Designing a minibinder against a Microlunatus acyltransferase

The target is a 1-acyl-sn-glycerol-3-phosphate acyltransferase from Microlunatus, or possibly one domain of it.

Target sequence: MLADVTDDRARQQPVAAPGSPHGPVKPLAWSVIGLVDRLTVRDWRGTEKLPGADTGGVILAVNHISNVDPLVVGTFVARNGLWPRFLAKESLFGVPLLGAALRGIGQIPVHRRSAAARDALQHAVIALEQGGCVVIYPEGTITDDPLLWPMNGRSGAARLALQTGRPLIPVGQWGAERILYGKKRGWPRFLPRQRISMLVGDPVDLSDLRDRPVAEGARLATERLMDAITDLVAELRGS

Starting minibinder sequence: MKEKLKKYFKELAEAAKNYVDYALKVFANSDELSEEEYKKFYRLQDKMFDAFDKFIDIAEKILEEEQ

Predicted complex (target, then binder):
Amino acid sequence: MLADVTDDRARQQPVAAPGSPHGPVKPLAWSVIGLVDRLTVRDWRGTEKLPGADTGGVILAVNHISNVDPLVVGTFVARNGLWPRFLAKESLFGVPLLGAALRGIGQIPVHRRSAAARDALQHAVIALEQGGCVVIYPEGTITDDPLLWPMNGRSGAARLALQTGRPLIPVGQWGAERILYGKKRGWPRFLPRQRISMLVGDPVDLSDLRDRPVAEGARLATERLMDAITDLVAELRGS
Amino acid sequence: MKEKLKKYFKELAEAAKNYVDYALKVFANSDELSEEEYKKFYRLQDKMFDAFDKFIDIAEKILEEEQ
Repeated sequence: MLADVTDDRARQQPVAAPGSPHGPVKPLAWSVIGLVDRLTVRDWRGTEKLPGADTGGVILAVNHISNVDPLVVGTFVARNGLWPRFLAKESLFGVPLLGAALRGIGQIPVHRRSAAARDALQHAVIALEQGGCVVIYPEGTITDDPLLWPMNGRSGAARLALQTGRPLIPVGQWGAERILYGKKRGWPRFLPRQRISMLVGDPVDLSDLRDRPVAEGARLATERLMDAITDLVAELRGS
Repeated sequence: MKEKLKKYFKELAEAAKNYVDYALKVFANSDELSEEEYKKFYRLQDKMFDAFDKFIDIAEKILEEEQ
């Protein structure tokens, strides 16, 4: 059984998480993860609260503070036995090689400014029904706060959680801003290596919201989610 | 340390080139990998990461001296 943790191959390749890469993109994806490991100093807390890959779908909601966030958050999720399935602009899936790579690593296409916004949720619902780990930045973009505190969230993650009944788990993260601050473009500063902190919180309690009108329930769920994320970020920034 | 940085960068560049060349060959020709292809990918990855570790160690030492 894979419970013997002394086998490095078994640790790197557990029972395949839904959406995990296959074929030639698999070693490429793990090379990127290995580079992130070497360029960062990990500080990961609360990881026992993450479900196993075989327990059904989960929604991870993470604050957004840097253009490098998908690398550090993705590495965190992958190294904890899940496969991170982010929402990516649909047009990227049409780019040769990049589109194949995005499909090969299980990313979810989304129309960000279309009248068919329900299609973005539909793809995420399918990913969750497949047992996948859907990773969402509820802020919708990198925070506008000049000191990078979480800002108001959009309702997509909450609506997804209410619609599917899957756990909505807040994750705070901090440190990526020292690699590339906020929305800044330019050359990321990988040296000296930066401490990258992740803190997993308890699933957001939505049990009292399922009997409410959808819009009210989603709004209240979003407020709870963002409060939880902010508390996690505050703990990371104070430690 | 400057000579070591240059040496290790050259070693890293060569190992990275070997990895990328193989990845492009395999990615262009197959959607599936054989066991032998996986082994070669991981062997090339190991060589690249060993070279990366040497390079990053010396690069950080140089940055610390500039502080």

All structures and effects on binding described here come from computation, with none measured in an experiment.

1. In the starting binder, Y38 rests against target P27, while F49 lies along target S31, G34, L35 and R38. What does Y38G/F49Q do? Predicted affinity falls, and the variant cannot be placed reliably on the target. Both replacements remove an aromatic ring, and glycine also tends to loosen a helix, so either could be responsible. The starting sequence remains the working design.

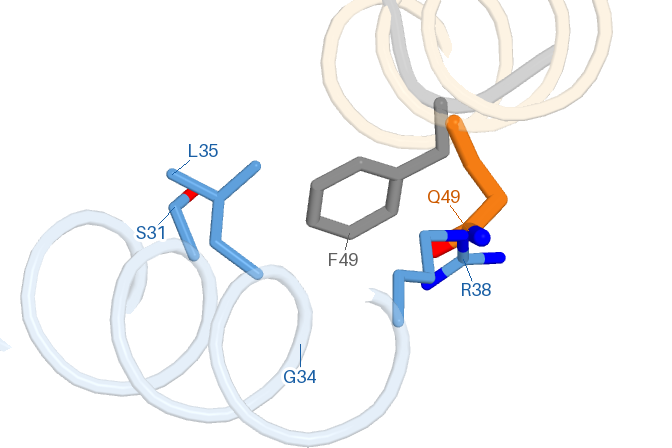
F49Q on the earlier design's pose, with the old side chain gray, the new one orange, and target S31, G34, L35 and R38 blue. These views use one predicted model apiece and draw its polar contacts as dashes; the text counts only contacts that most of the models share.

2. Binder Y19 touches target L28 and S31 and hydrogen-bonds to S31 and the P27 backbone. Binder L33 meets target G23, P24 and P27, and binder L63 meets target L191. How does Y19L/L33Y/L63D fare? It ranks worse, with no dependable binding geometry. Leucine cannot make tyrosine's side-chain hydrogen bonds, and aspartate is a poor partner for a leucine, but this step cannot separate the possible costs.

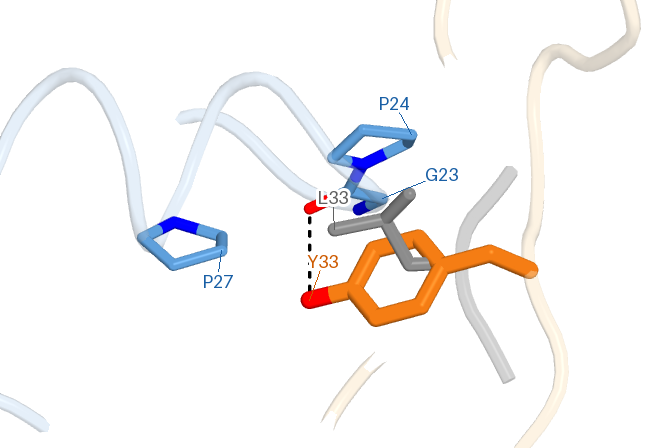
L33Y beside target G23, P24 and P27.

3. F27, in the binder's first helix, nestles against target P24, V25 and L28, while D53, in its second, forms a salt bridge with target R38. What follows from F27L/D53R? Predicted affinity is far lower, and the binder's position becomes uncertain. Arginine would face another positive charge, and leucine probably covers the nonpolar patch less fully than the ring.

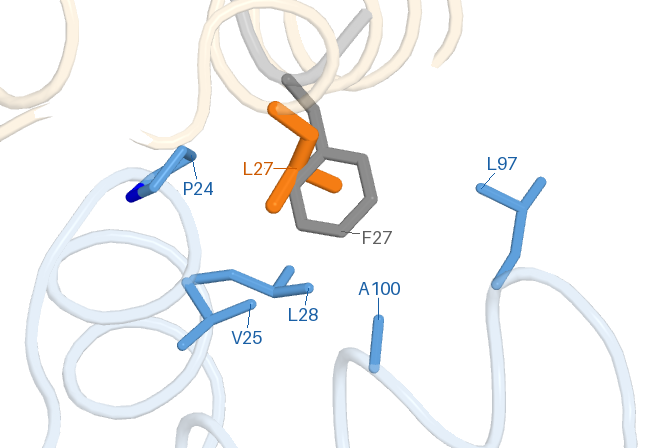
F27L with target P24, V25, L28, L97 and A100.

4. Binder F49 and F52 together cover the target helix from S31 to L39. Binder E60 touches target L191 and holds target R193 through a salt bridge and a hydrogen bond to its backbone. How does F49E/F52P/E60D compare? The modelled interface deteriorates, leaving no trustworthy contacts to inspect. Plausible causes include a charge on a largely nonpolar surface, a proline within a helix and an acid with shorter reach.

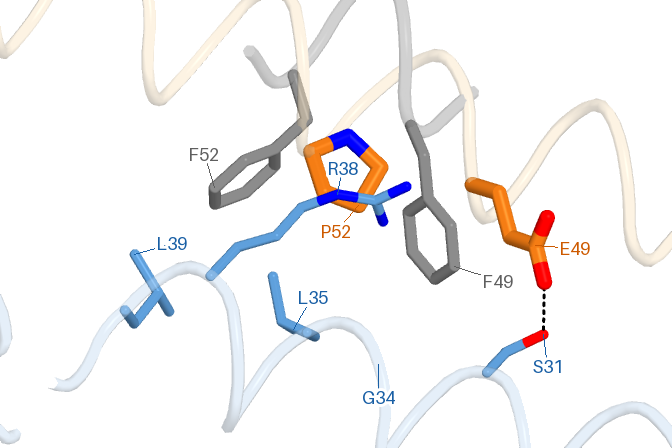
F49E/F52P alongside target S31, G34, L35, R38 and L39.

5. The binder's loop residue L33 sits against target G23, P24 and P27, its E35 has no lasting partner, and its E60 pairs with target R193. What is the effect of L33H/E35F/E60A? The combination is predicted to diminish binding, and no clear pose emerges. Alanine cannot keep the salt bridge, and histidine may be too polar for the target's prolines.

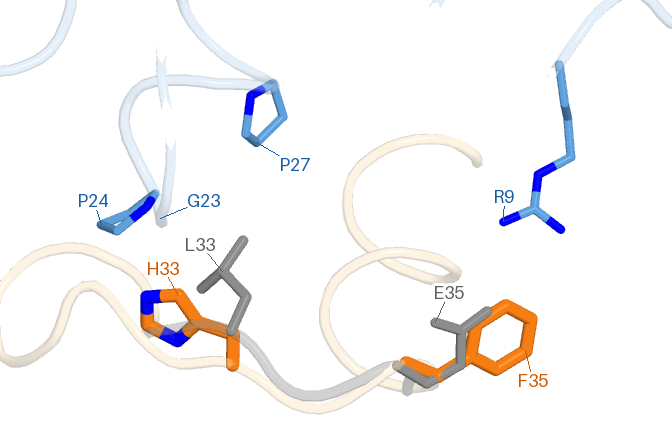
L33H/E35F overlaid on the earlier pose, with target R9, G23, P24 and P27.

6. What happens with L33F/D53K, which alters the same loop contact and the binder's salt bridge to target R38? Predicted affinity is lower, and the placement is unreliable. As in step 3, a positive side chain near target R38 may be repelled, although the bulkier loop residue could also contribute.

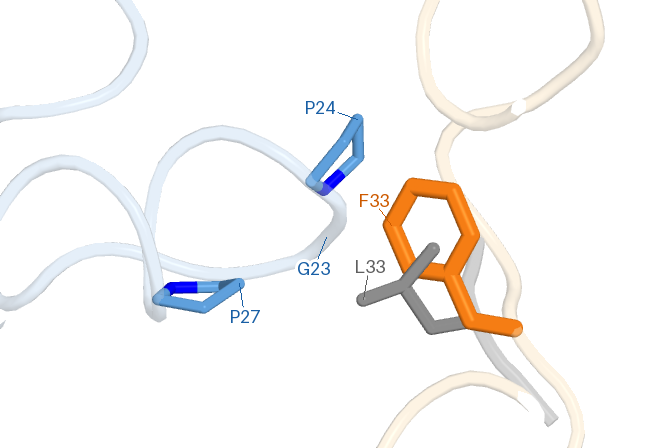
L33F on the earlier pose, near target G23, P24 and P27.

7. Binder Y38 touches target P27, binder F49 covers the surface around target G34, and binder E60 reaches target R193. Where does Y38F/F49I/E60D rank? It ranks worse, without a well-defined pose. Each replacement broadly keeps its chemical class, so finer features may matter: the tyrosine hydroxyl, the length of the acid, or isoleucine's branching close to the helical backbone.

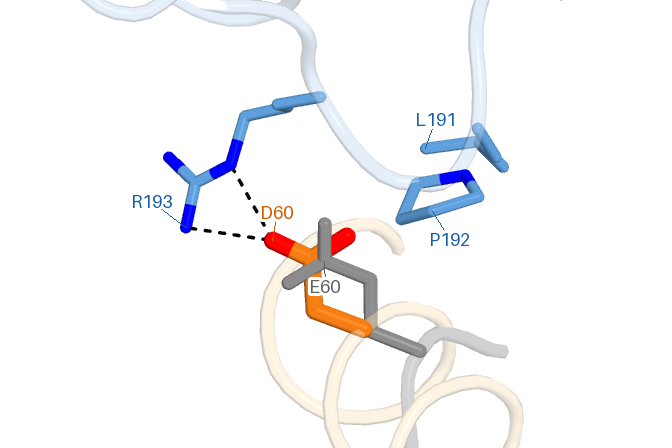
E60D with target L191, P192 and R193.

8. F27L/D53N replaces the binder's ring against target P24, V25 and L28, and its acid opposite target R38. What results? Predicted affinity falls, and the binding arrangement is unresolved. The fall is smaller than in step 3, which differs only in having arginine at binder position 53. This suggests that neutral asparagine is more acceptable there than a long, positive side chain, while the cost of F27L alone stays unknown.

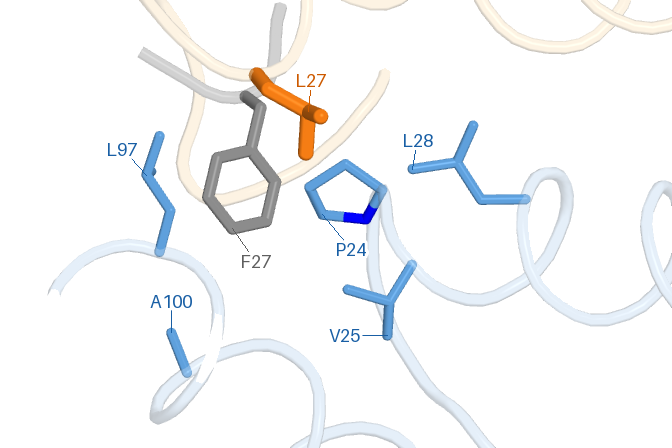
F27L among target P24, V25, L28, L97 and A100.

9. Binder F27 lies on that same nonpolar patch, and binder A59 only grazes target L191. Does F27W/A59I shift the ranking? It stays about the same, and the replacements are not carried forward. Tryptophan keeps the contacts with target P24, V25 and L28 and adds target L97, while isoleucine still just brushes target L191. The patch appears to have room for a larger ring, though the pair brings no net gain.

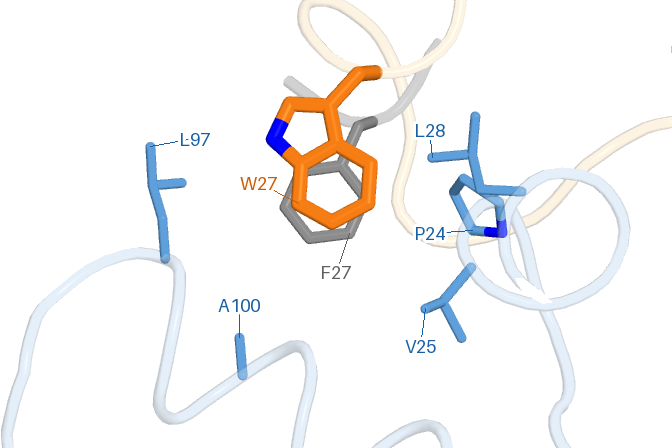
F27W with target P24, V25, L28, L97 and A100.

10. Binder S30 lightly contacts target P24, and binder Q45 hydrogen-bonds to target S31. What does S30V/Q45H bring? The modelled interface deteriorates, and the binder has no assured position. Histidine may fit beside target S31 less easily than flexible glutamine, or valine may strain the binder's loop.

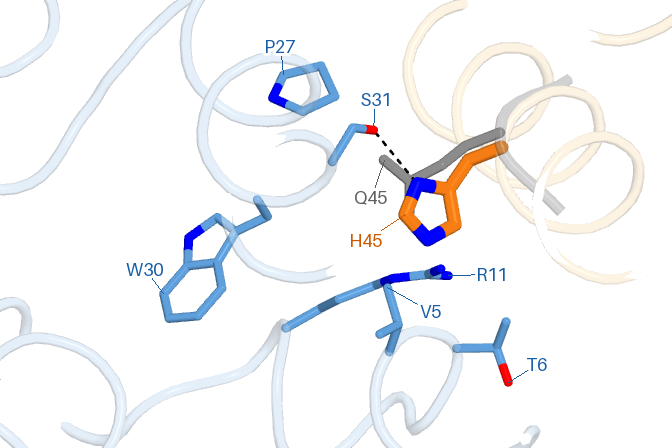
Q45H amid target residues including P27, W30 and S31.

11. Binder F41 leans on target P27, binder F52 covers target L35, R38 and L39, and binder D53 pairs with that arginine. How does F41A/F52N/D53H fare? It ranks far worse and yields no credible pose. Giving up two large hydrophobic side chains along with the acid probably weakens several parts of the interface at once.

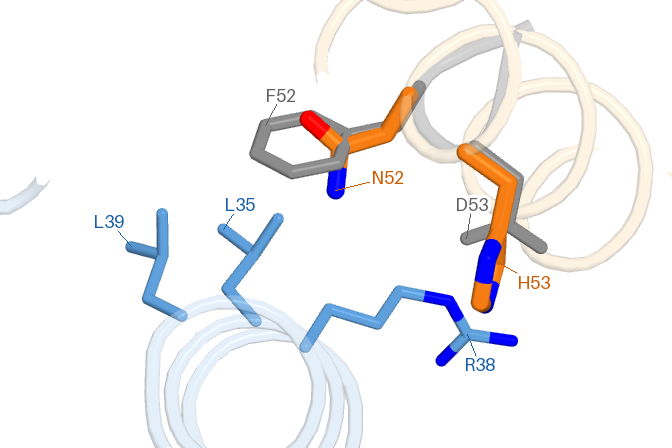
F52N/D53H superimposed on the earlier pose, with target L35, R38 and L39.

12. The binder's S30 and L33 lie by target P24, and its F49 spans target S31, G34, L35 and R38. What comes of S30L/L33Y/F49Q? Predicted affinity falls sharply, and new contacts cannot be assigned with confidence. L33Y and F49Q each appear in earlier losing steps, but never alone. A crowded loop and lost nonpolar contact are both reasonable explanations.

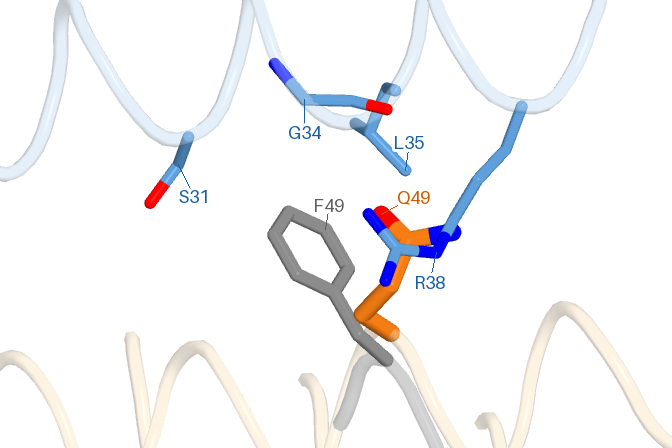
F49Q on the earlier pose, facing target S31, G34, L35 and R38.

13. Q45M/F49L replaces the binder's glutamine hydrogen-bonded to target S31 and its ring over target S31, G34, L35 and R38. How does the design respond? Predicted affinity is far higher, and this becomes the working design. M45 lies against target W30 and S31, while L49 contacts target G34, L35 and R38 and hydrogen-bonds to that arginine through its own backbone. Elsewhere, binder Y38 gains target G23, binder I56 gains target L39, and binder D57 forms a salt bridge with target R193, though binder L33 loses target P27. Methionine and leucine both favor helices and may fit this surface more closely, which would distinguish leucine from the glutamine, glutamate and isoleucine tried at position 49. Neither replacement can be credited alone.

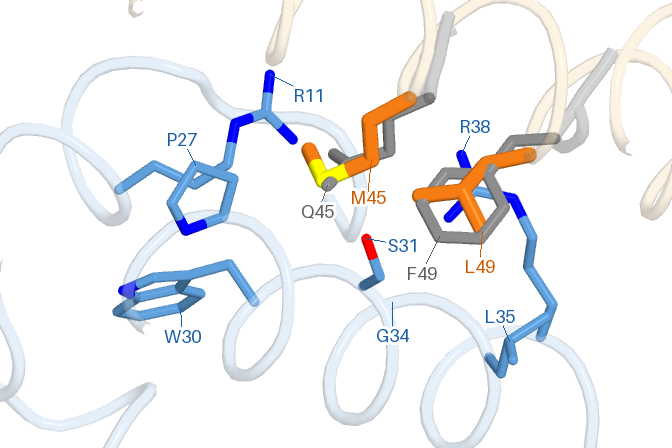
Q45M/F49L with target residues including W30, S31, G34, L35 and R38.

14. Binder V26 and N29 make no persistent contact with the target, and binder L63 touches target L191. What does adding V26M/N29K/L63I do? The modelled interface improves, and all three replacements join the working design. M26 skims target P24, K29 has no regular partner, and I63 keeps the contact with target L191. Binder Y19 picks up a hydrogen bond to the target's P27 backbone and contact with its S31, both also seen at the start, while binder Y19 and F41 lose target L28. A small adjustment in seating may be involved, but the contacts do not clearly explain the gain.

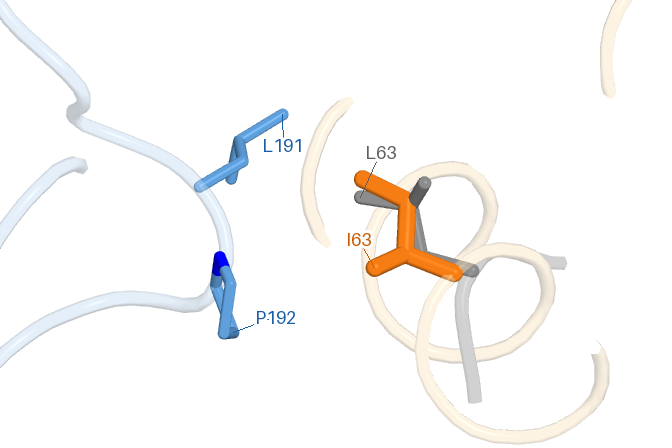
L63I beside target L191 and P192.

15. Binder F41 now rests on target P24 and P27, binder D50 grazes target L2 and R38, and binder D53 lies against that arginine. What is the effect of F41R/D50L/D53M? It is predicted to diminish binding greatly, with no settled pose, and is dropped. Arginine probably suits the two prolines less well than an aromatic ring. Removing both acids may also cost attraction to target R38, even without a steady salt bridge.

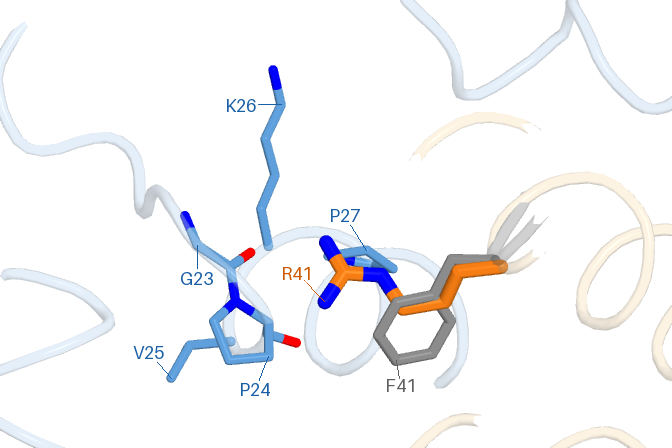
F41R overlaid on the earlier pose, with target G23 through P27.

16. Binder D57 forms a salt bridge with target R193, whereas binder E14 and I62 have no consistent target partners. How does E14K/D57E/I62V compare with the working design? It ranks worse and is set aside. None of the new side chains holds a steady contact, so the bridge is lost although position 57 keeps its charge. Aspartate's shorter length may suit the geometry, though the other replacements could act indirectly.

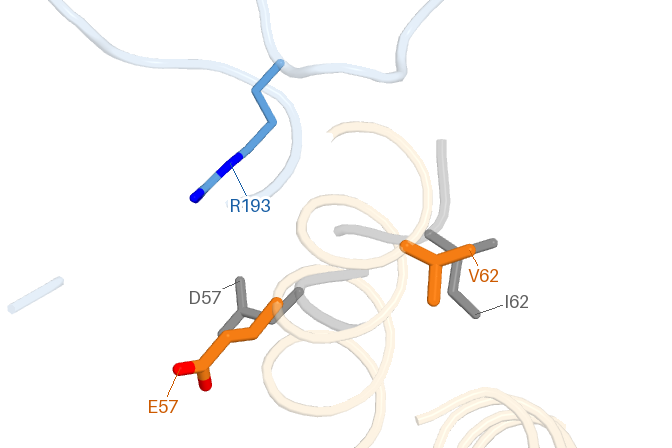
D57E/I62V shown with target R193.

17. Binder A13 has no stable contact, while in the binder's loop S30 brushes target P24 and D31 brushes target G23 and P24. What follows from A13R/S30G/D31E? Predicted affinity is essentially unchanged, so the working design stays as it is. None of the new residues engages the target steadily, binder Y19 regains target L28, and binder L33 loses target G23. These light loop contacts may matter little, or the changes may offset one another.

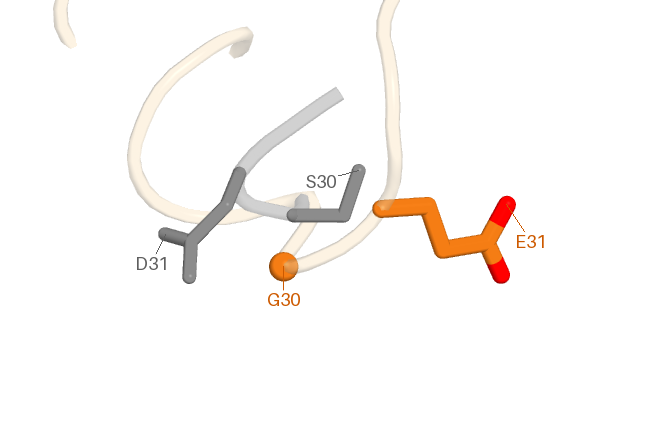
S30G/D31E with the old binder laid onto the new pose and no target residue near enough to draw.

The best design overall comes from step 14. It carries V26M/N29K/Q45M/F49L/L63I, ranks far better than the start and has a confidently predicted interface.

Final sequence: MKEKLKKYFKELAEAAKNYVDYALKMFAKSDELSEEEYKKFYRLMDKMLDAFDKFIDIAEKIIEEEQ

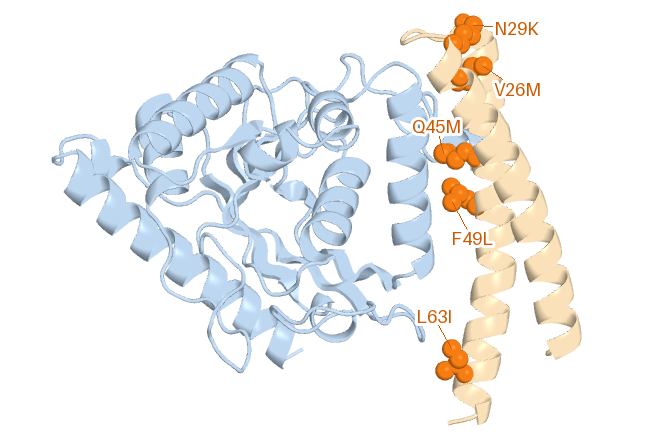
The whole final complex, with the target pale blue, the binder pale orange and side chains that differ from the start as orange spheres.

The predictions favor a mostly hydrophobic binder face along the target's helical stretch from P24 to L39. At its centre, they favor methionine at binder position 45 together with leucine at 49, covering target W30, S31, G34, L35 and R38. Binder F52 and I56 continue this surface to target L39. Around target G23 to L28, the favored binder has aromatic rings at 27, 38 and 41 and leucine at 33, with tryptophan apparently tolerated at 27. Binder Y19 and Y38 add hydrogen bonds to the target backbone, and binder Y42 touches target D7 and P27.

Near the target's arginines, the predictions favor acids: binder D53 beside target R38, and binder D57 and E60 bridging to target R193, with nonpolar binder I63 against target L191. They disfavor combinations that put positive charge at binder position 41 or 53, polar residues at 49 or 52, or rings at 33. The same goes for those that strip the rings from 19, 27, 38 or 41, change the length of the acids at 57 and 60, or put glycine or proline into the second helix. Because every step changes several residues, these preferences are firmer for the combinations than for any single position.